The surface this nanobody covers on a tail assembly chaperone from an unclassified Caudoviricetes phage has several parts: a largely nonpolar patch on the helices, a neighboring strand dotted with aspartates, and the loops at the ends of the chain.

The target sequence: MTMNKTTGQFETADGTVHEGIRIMLQDKLQLERTARIKKWDVQESPFTTTAFLVWHAAKREKITELSFEEFSDQIIDATMDTEGDDSDLAQS

The starting nanobody: EVQLVESGGGLVQAGESLRLSCAASGSGSFPIKMGWYRQPPGKQREGVAAIDFKGNTKYAESVKGRFAISKANAKNTVYLQMNSLRPEDTAVYYCKVDDLWGTYWGQGTQVTVSS

Here is the predicted structure of the unmutated complex.
């Protein structure tokens, strides 16, 4: 079994991309707590879930000082990926 | 817990097509990346195709132009369309889901391509 890790990235309105932001267990735990309080359904809210995880990790790493609402209003896009092993999938 | 079920394998002749499906069953998943891997007889498992959260695809060089990966977001299902099959495509095919909460593998489905 090869280990993988989850990273996030986001793009600001000026085209700057922040990538390689490690999504840690603490970010996932805070997602669970926040989703319960806010009554949002993690599985039915993929954009909110992704934005929150990326934002929380970015704020923890001091990449952004924005609140979650400000972040959500100002970024163009956010996504997550996995990495960690040498999967030899060829470029298209 | 997420459980992955592959289907669509079988015995076909060279040049024919097959379509594999992998459906997540059970509750609670948030897929980030999904893919297909294969293990040919007597060889190590190798990557075949992957599709990321945004829908970008990647392929092993040996299958480019012949195989196509796709997904149905509402069903948490990933597909592998395999065209122009060759005997060297013979393998057990596995789906893999890298989910927010863990990495899951299917049990495998046999694909056998005879000449």
């Amino acid at each position: 079994m090869t280990m993988n890790k989850t990273t996030g990235q986001f793009e600001t309105a000026d085209g700057t991309v922040h990538e390689g932001i490690r999504i840690m267990l603490q970010d996932k735990l805070q997602l669970e707590r926040t989703a319960r309080i806010k009554k949002w359904d993690v599985q039915e809210s993929p954009f909110t879930t992704t934005a929150f995880l990326v934002w929380h990790a970015a704020k923890r790493e001091k990449i952004t000082e924005l609140s979650f609402e400000e972040f959500s209003d100002q970024i163009i896009d956010a996504t997550m990926d996995t990495e960690g092993d040498d999967s030899d999938l060829a470029q298209s | 817990e997420v459980q992955l079920v592959e289907s669509g394998g079988g015995l076909v002749q060279a040049g024919e097509s097959l379509r594999l499906s992998c459906a997540a069953s059970g509750s609670g998943s948030f897929p980030i990346k999904m893919g297909w891997y294969r293990q040919p007889p007597g060889k190590q498992r190798e990557g075949v195709a992957a599709i990321d959260f945004k829908g970008n695809t990647k392929y092993a060089e040996s299958v480019k132009g012949r195989f196509a990966i796709s997904k149905a977001n509402a069903k948490n299902t990933v597909y592998l369309q395999m065209n122009s099959l060759r005997p060297e495509d013979t393998a057990v095919y596995y789906c893999k889901v890298d989910d927010l909460w863990g990495t899951y593998w299917g049990q495998g489905t046999q694909v056998t391509v005879s000449s």

All structures and outcomes here come from a prediction model, and real binding may differ. Residues are numbered sequentially along each chain, without an antibody numbering scheme. Every swap is in the binder, and each mutant is compared with the parent sequence, the best design up to that point.

The first mutant is F53Y, in CDR2, where the phenylalanine only grazes the target's T50, T79 and M80. The swap is expected to hurt. Tyrosine makes a hydrogen bond to the backbone of M80, but the binder's D98 loses its bond to the target's T82, which may outweigh the gain.

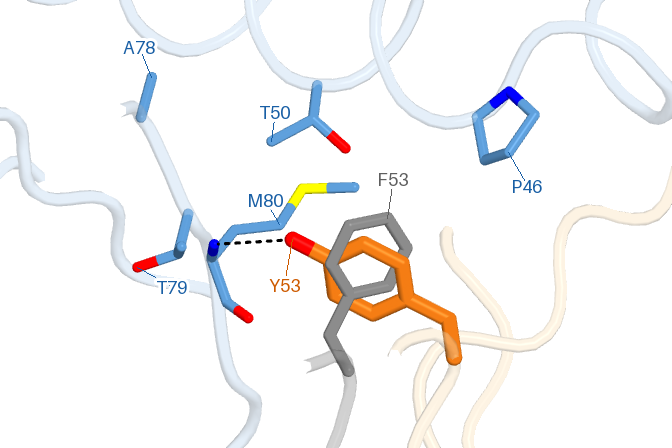
F53Y beside the target's T50, T79 and M80, with the old side chain in gray, the new one in orange and target residues in blue. These views use one predicted model apiece and draw its polar contacts as dashes; the text goes by what most predictions agree on, which may be fewer bonds.

Y59A trims a CDR2 residue whose backbone is hydrogen-bonded to that of the target's A90. This is predicted to be neutral, and the parent sequence stays. Alanine keeps the same bond, so the tyrosine ring seems to contribute little.

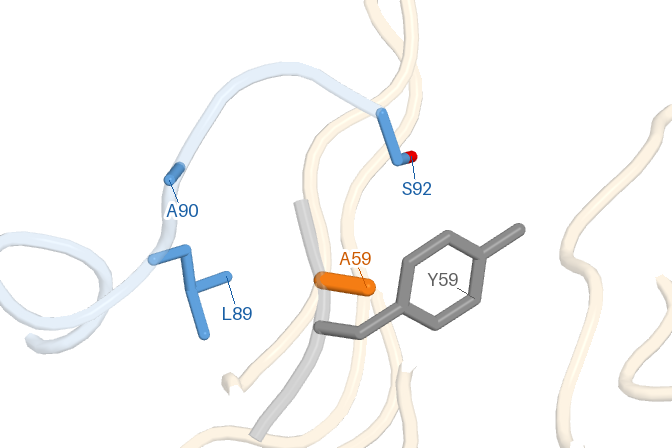
Y59A with the target's L89, A90 and S92.

In CDR3, L100 rests against the target's K28 and L53, and its backbone bonds to K28. L100W is predicted to be strongly deleterious. The model can no longer place the binder with confidence, perhaps because tryptophan is too bulky for the space by these helices.

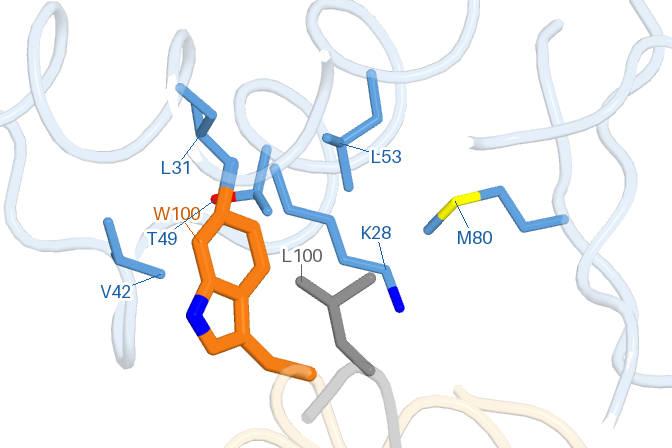
L100W among the target's K28, L31, L53 and M80.

G28T adds a side chain in CDR1, where glycine just brushes the target's Q43. It is expected to help, and this mutant becomes the parent sequence. The backbone at position 28 now forms a hydrogen bond with Q43. Threonine is much less flexible than glycine and may hold the loop in a shape that suits this contact.

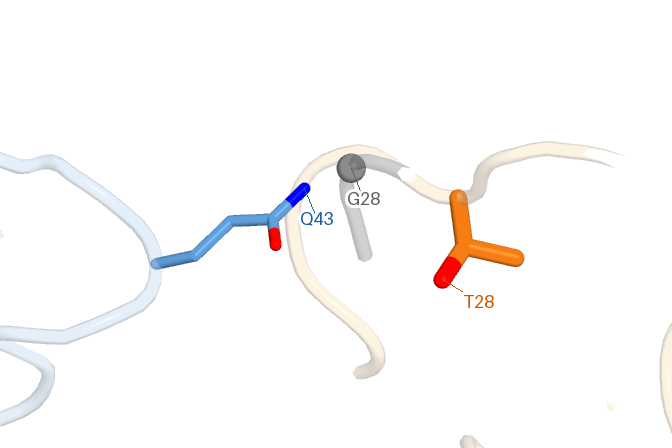
G28T next to the target's Q43.

I32W, D98Q and W101K come together. I32 lies against the target's T6, M80, D81 and T82, D98 bonds to T82, and W101 leans on the target's L25, K28 and E32. The combination is expected to hurt badly. No reliable placement of the binder emerges, and the blame cannot be divided among the swaps.

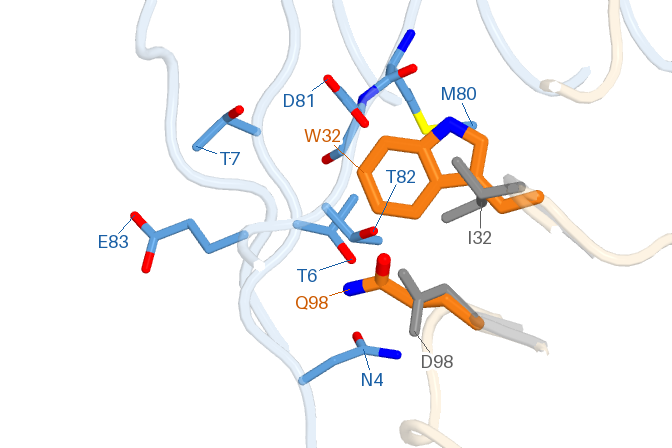
I32W and D98Q laid onto the earlier design's pose, near the target's T6, M80, D81 and T82.

K54R changes a CDR2 lysine that forms a salt bridge with the target's D77, bonds to the backbone of A78 and touches F47. The prediction is that it is beneficial, so it joins G28T in the parent sequence. Arginine keeps both polar links and trades F47 for T79. Its broad, flat charged group probably fits this acidic strand better.

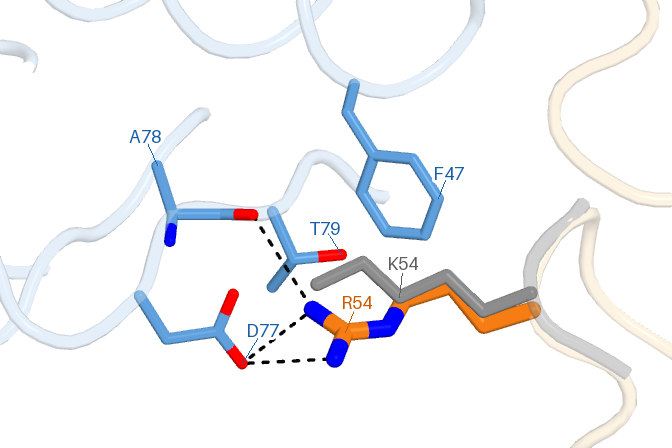
K54R with the target's F47, D77, A78 and T79.

K33, in CDR1, forms salt bridges with the target's D81 and D86 and bonds to the backbone of T82. Swapping it in K33Y is predicted to be highly deleterious. The binder's position becomes uncertain, plausibly because an uncharged ring cannot balance the aspartates.

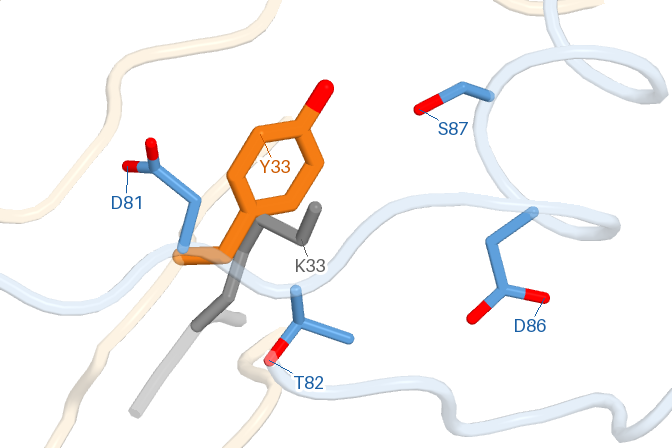
K33Y near the target's D81, T82 and D86.

F30Y adds a hydroxyl to the CDR1 ring nestled among the target's V42, P46, T49 and M80. This small addition is expected to hurt a great deal. Tyrosine gains hydrogen bonds to T50 and the backbone of P46 but leaves V42. Satisfying the hydroxyl may pull the ring out of its best nonpolar fit.

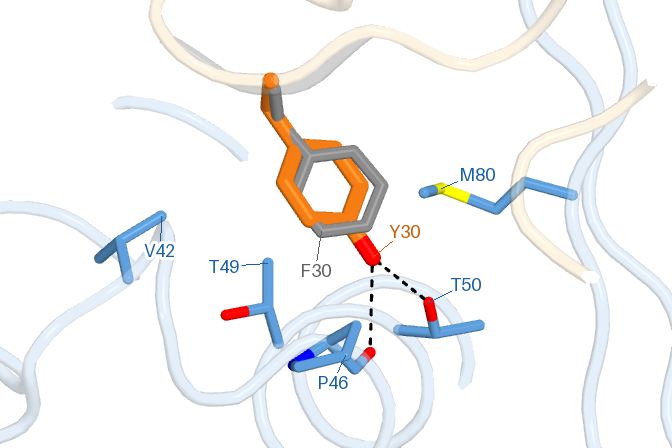
F30Y among the target's V42, P46, T49, T50 and M80.

D98S shortens the CDR3 aspartate that touches and hydrogen-bonds to the target's T82. The predicted effect is strongly deleterious. Serine still touches T82 but makes no bond, and the binder's L100 no longer rests on the target's K28. The aspartate may help position the loop.

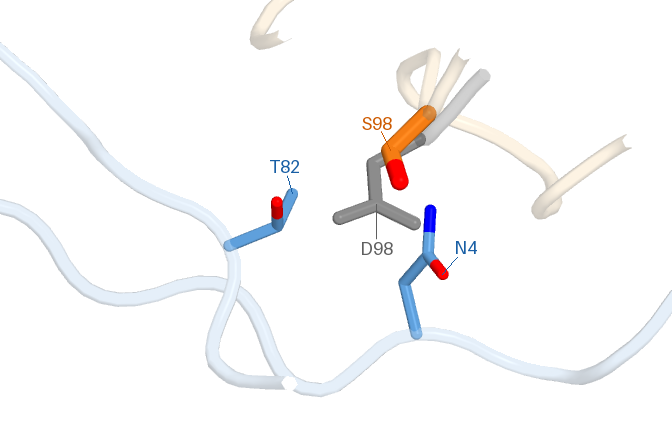
D98S with the target's N4 and T82.

The next mutant combines F53W, T57Y and K96H. In the current parent, F53 sits against the target's P46, T50 and M80, T57 bonds to the target's S92 through backbone and side chain, and K96 forms a salt bridge with D85. Together the swaps are expected to hurt severely. Tryptophan reaches F47 and T79 but leaves M80, tyrosine only skims the target's tail, and histidine finds no lasting partner. The binder's Y37 also loses its bond to D85. The missing polar links are a likely cause, though no swap is isolated.

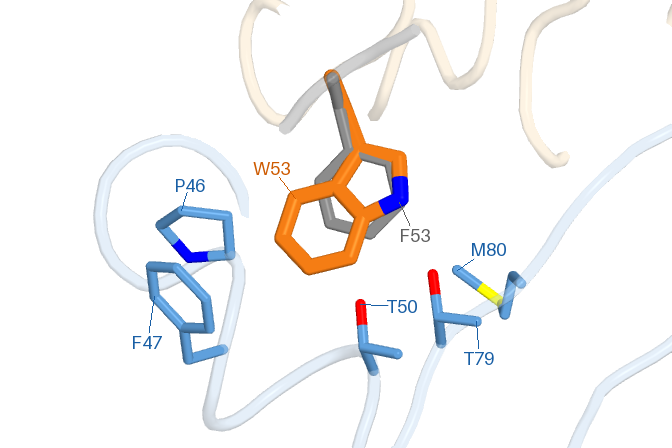
F53W with the target's P46, F47, T50, T79 and M80.

F53D, K96R and D98Y alter the ring beside the target's P46, T50 and M80, the salt bridge to D85 and the bond to T82. This set is predicted to be very deleterious. Arginine preserves the salt bridge, but aspartate at 53 hardly reaches the target, and tyrosine at 98 exchanges the T82 bond for one to the backbone of D85. The binder's Y37 lets go of D85 and its F30 of V42, so the damage looks widespread.

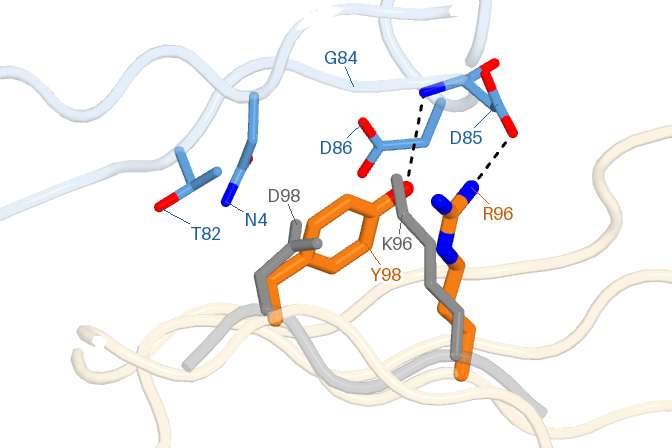
D98Y and K96R near the target's T82, G84, D85 and D86.

F53S, R54G and K58R all fall in CDR2. F53 covers the target's P46, T50 and M80, R54 engages D77, A78 and T79, and K58 lies along L89 and A90. The mutant is expected to hurt. Arginine at 58 keeps the lysine's contacts, while serine and glycine have no consistent partners, which probably accounts for the decline. The binder's T103 and Y104 also come away from the start of the target chain.

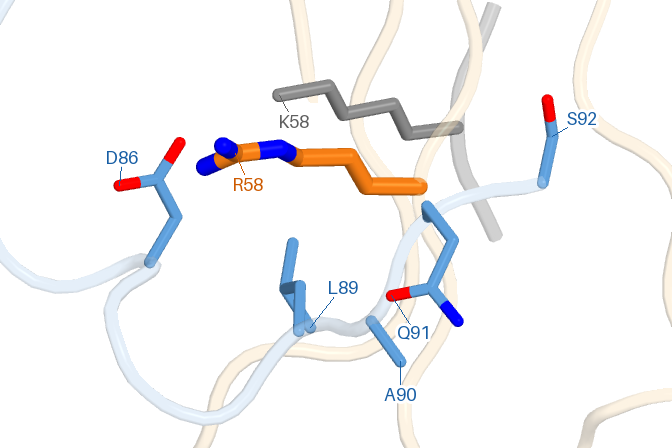
K58R alongside the target's L89, A90 and Q91.

D98N keeps the shape of the aspartate bonded to the target's T82 but removes its charge. It is predicted to be deleterious, though less so than serine. Asparagine likewise touches T82 without bonding to it, suggesting that the carboxylate matters as well as the size.

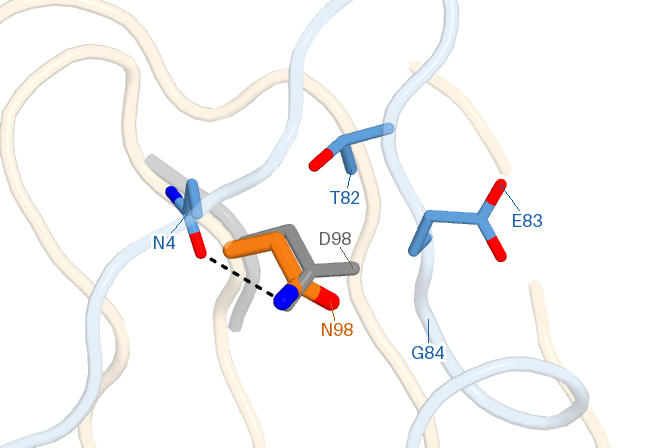
D98N with the target's N4, T82, E83 and G84.

R54Q puts a neutral side chain in place of the arginine that meets the target's D77, A78 and T79. Here the swap is expected to hurt considerably. Glutamine makes only glancing contact, with neither the salt bridge nor the bond to A78. Both lysine and arginine made those links, so a long, positive side chain appears to be what this site needs.

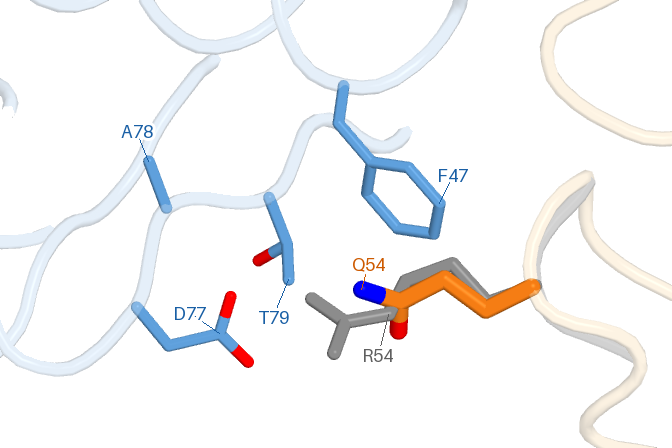
R54Q near the target's D77, A78 and T79.

F53Y returns, now with Y59M and W101T. Beforehand, F53 contacts the target's P46, T50 and M80, Y59 bonds to A90 through its backbone and touches S92, and W101 rests on the target's L25 and K28. The trio is predicted to be beneficial, and all three swaps enter the parent sequence. Tyrosine bonds to the backbone of M80 while staying against T50 and M80, methionine keeps the contacts at 59, and threonine merely brushes the target's M1. In CDR1, the binder's F30 extends to Q43 and T50, and its T28 gains a side-chain bond to Q43. A closer fit there could explain the gain, but no single swap can be credited. F53Y alone was expected to hurt in the starting design, so its value may depend on its surroundings.

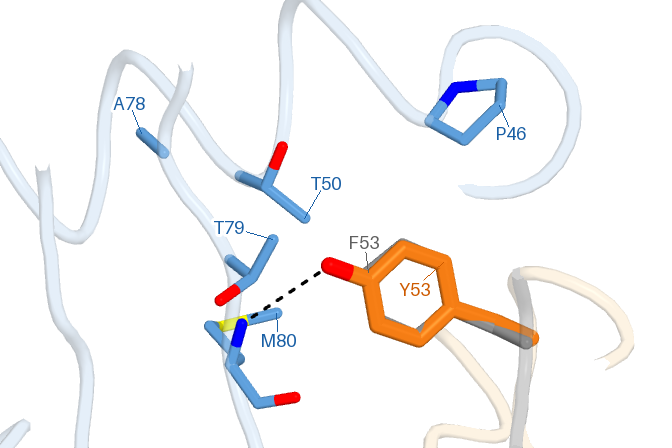
F53Y with the target's P46, T50, T79 and M80.

F30 now touches the target's V42, Q43, P46, T49, T50 and M80. Replacing it through F30I is expected to hurt greatly. Isoleucine keeps Q43, P46 and T49 but misses the rest, and the binder's P31 and Y53 lose contacts too. Taken with the tyrosine mutant, this suggests that the patch needs both the reach of a ring and a nonpolar tip.

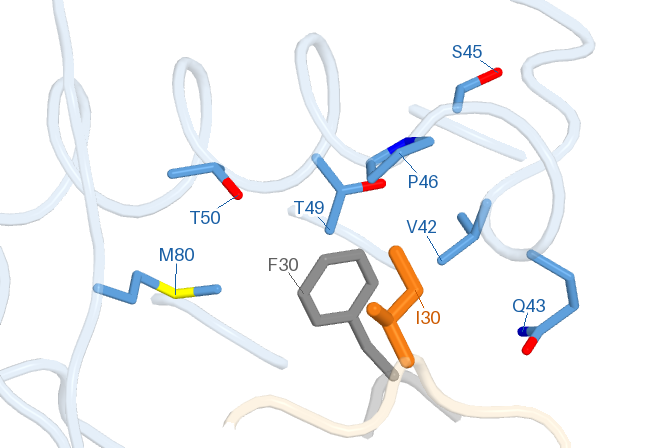
F30I among the target's V42, Q43, P46, T49, T50 and M80.

K33Y is tried again in the updated parent, where the lysine still links the target's D81, D86 and the backbone of T82. Once more the swap is predicted to be strongly deleterious. This time the binder can be placed, with tyrosine lying against T82 and D85, but the salt bridges and the backbone bond are gone. Surface contact seems a poor substitute for charge here.

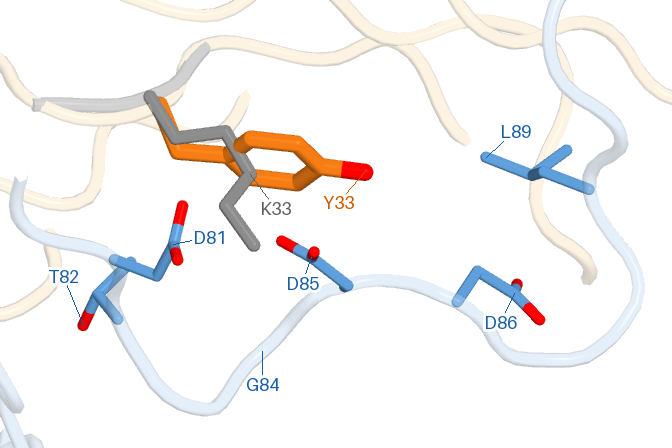
K33Y with the target's D81, T82, D85 and D86.

The best design overall carries G28T, F53Y, K54R, Y59M and W101T. It is predicted to be far better than the start, and its interface is modelled with confidence.

Its sequence: EVQLVESGGGLVQAGESLRLSCAASGSTSFPIKMGWYRQPPGKQREGVAAIDYRGNTKMAESVKGRFAISKANAKNTVYLQMNSLRPEDTAVYYCKVDDLTGTYWGQGTQVTVSS

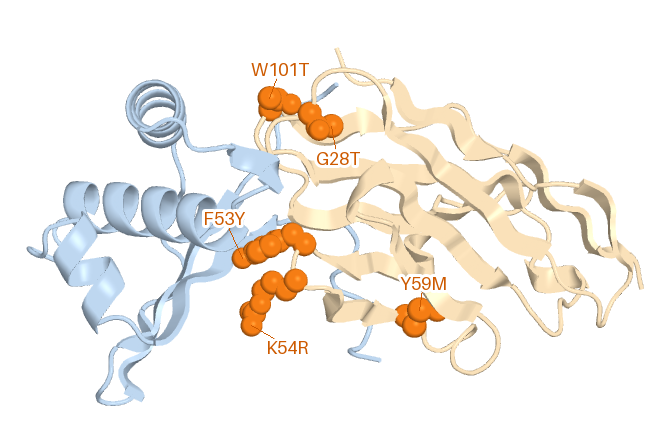
The final complex, with the target in pale blue, the binder in pale orange and the side chains that differ from the start as orange spheres.

For this target, the predictions favor a nonpolar ring on the helical patch, flanked by well-placed charges. The binder's F30 should remain phenylalanine, filling the space between the target's V42, P46, T49 and M80, with threonine at binder position 28 beside Q43. The acidic stretch calls for lysine at binder position 33, facing D81 and D86, and a positive residue at 54, preferably arginine, facing D77. Aspartate is favored at 98 for its bond to the target's T82, and leucine over tryptophan at 100.

With less certainty, since the evidence comes mostly from combined swaps, the predictions favor phenylalanine or tyrosine at binder position 53, isoleucine at 32, threonine at 57 and a positive charge at 96 opposite the target's D85. Position 59 works mainly through its backbone and accepts varied side chains, and 101 need not be large. The things to avoid are neutralizing the binder's 33, 54 or 98, adding bulk at 100, and giving up the nonpolar fit at 30, even in exchange for new hydrogen bonds.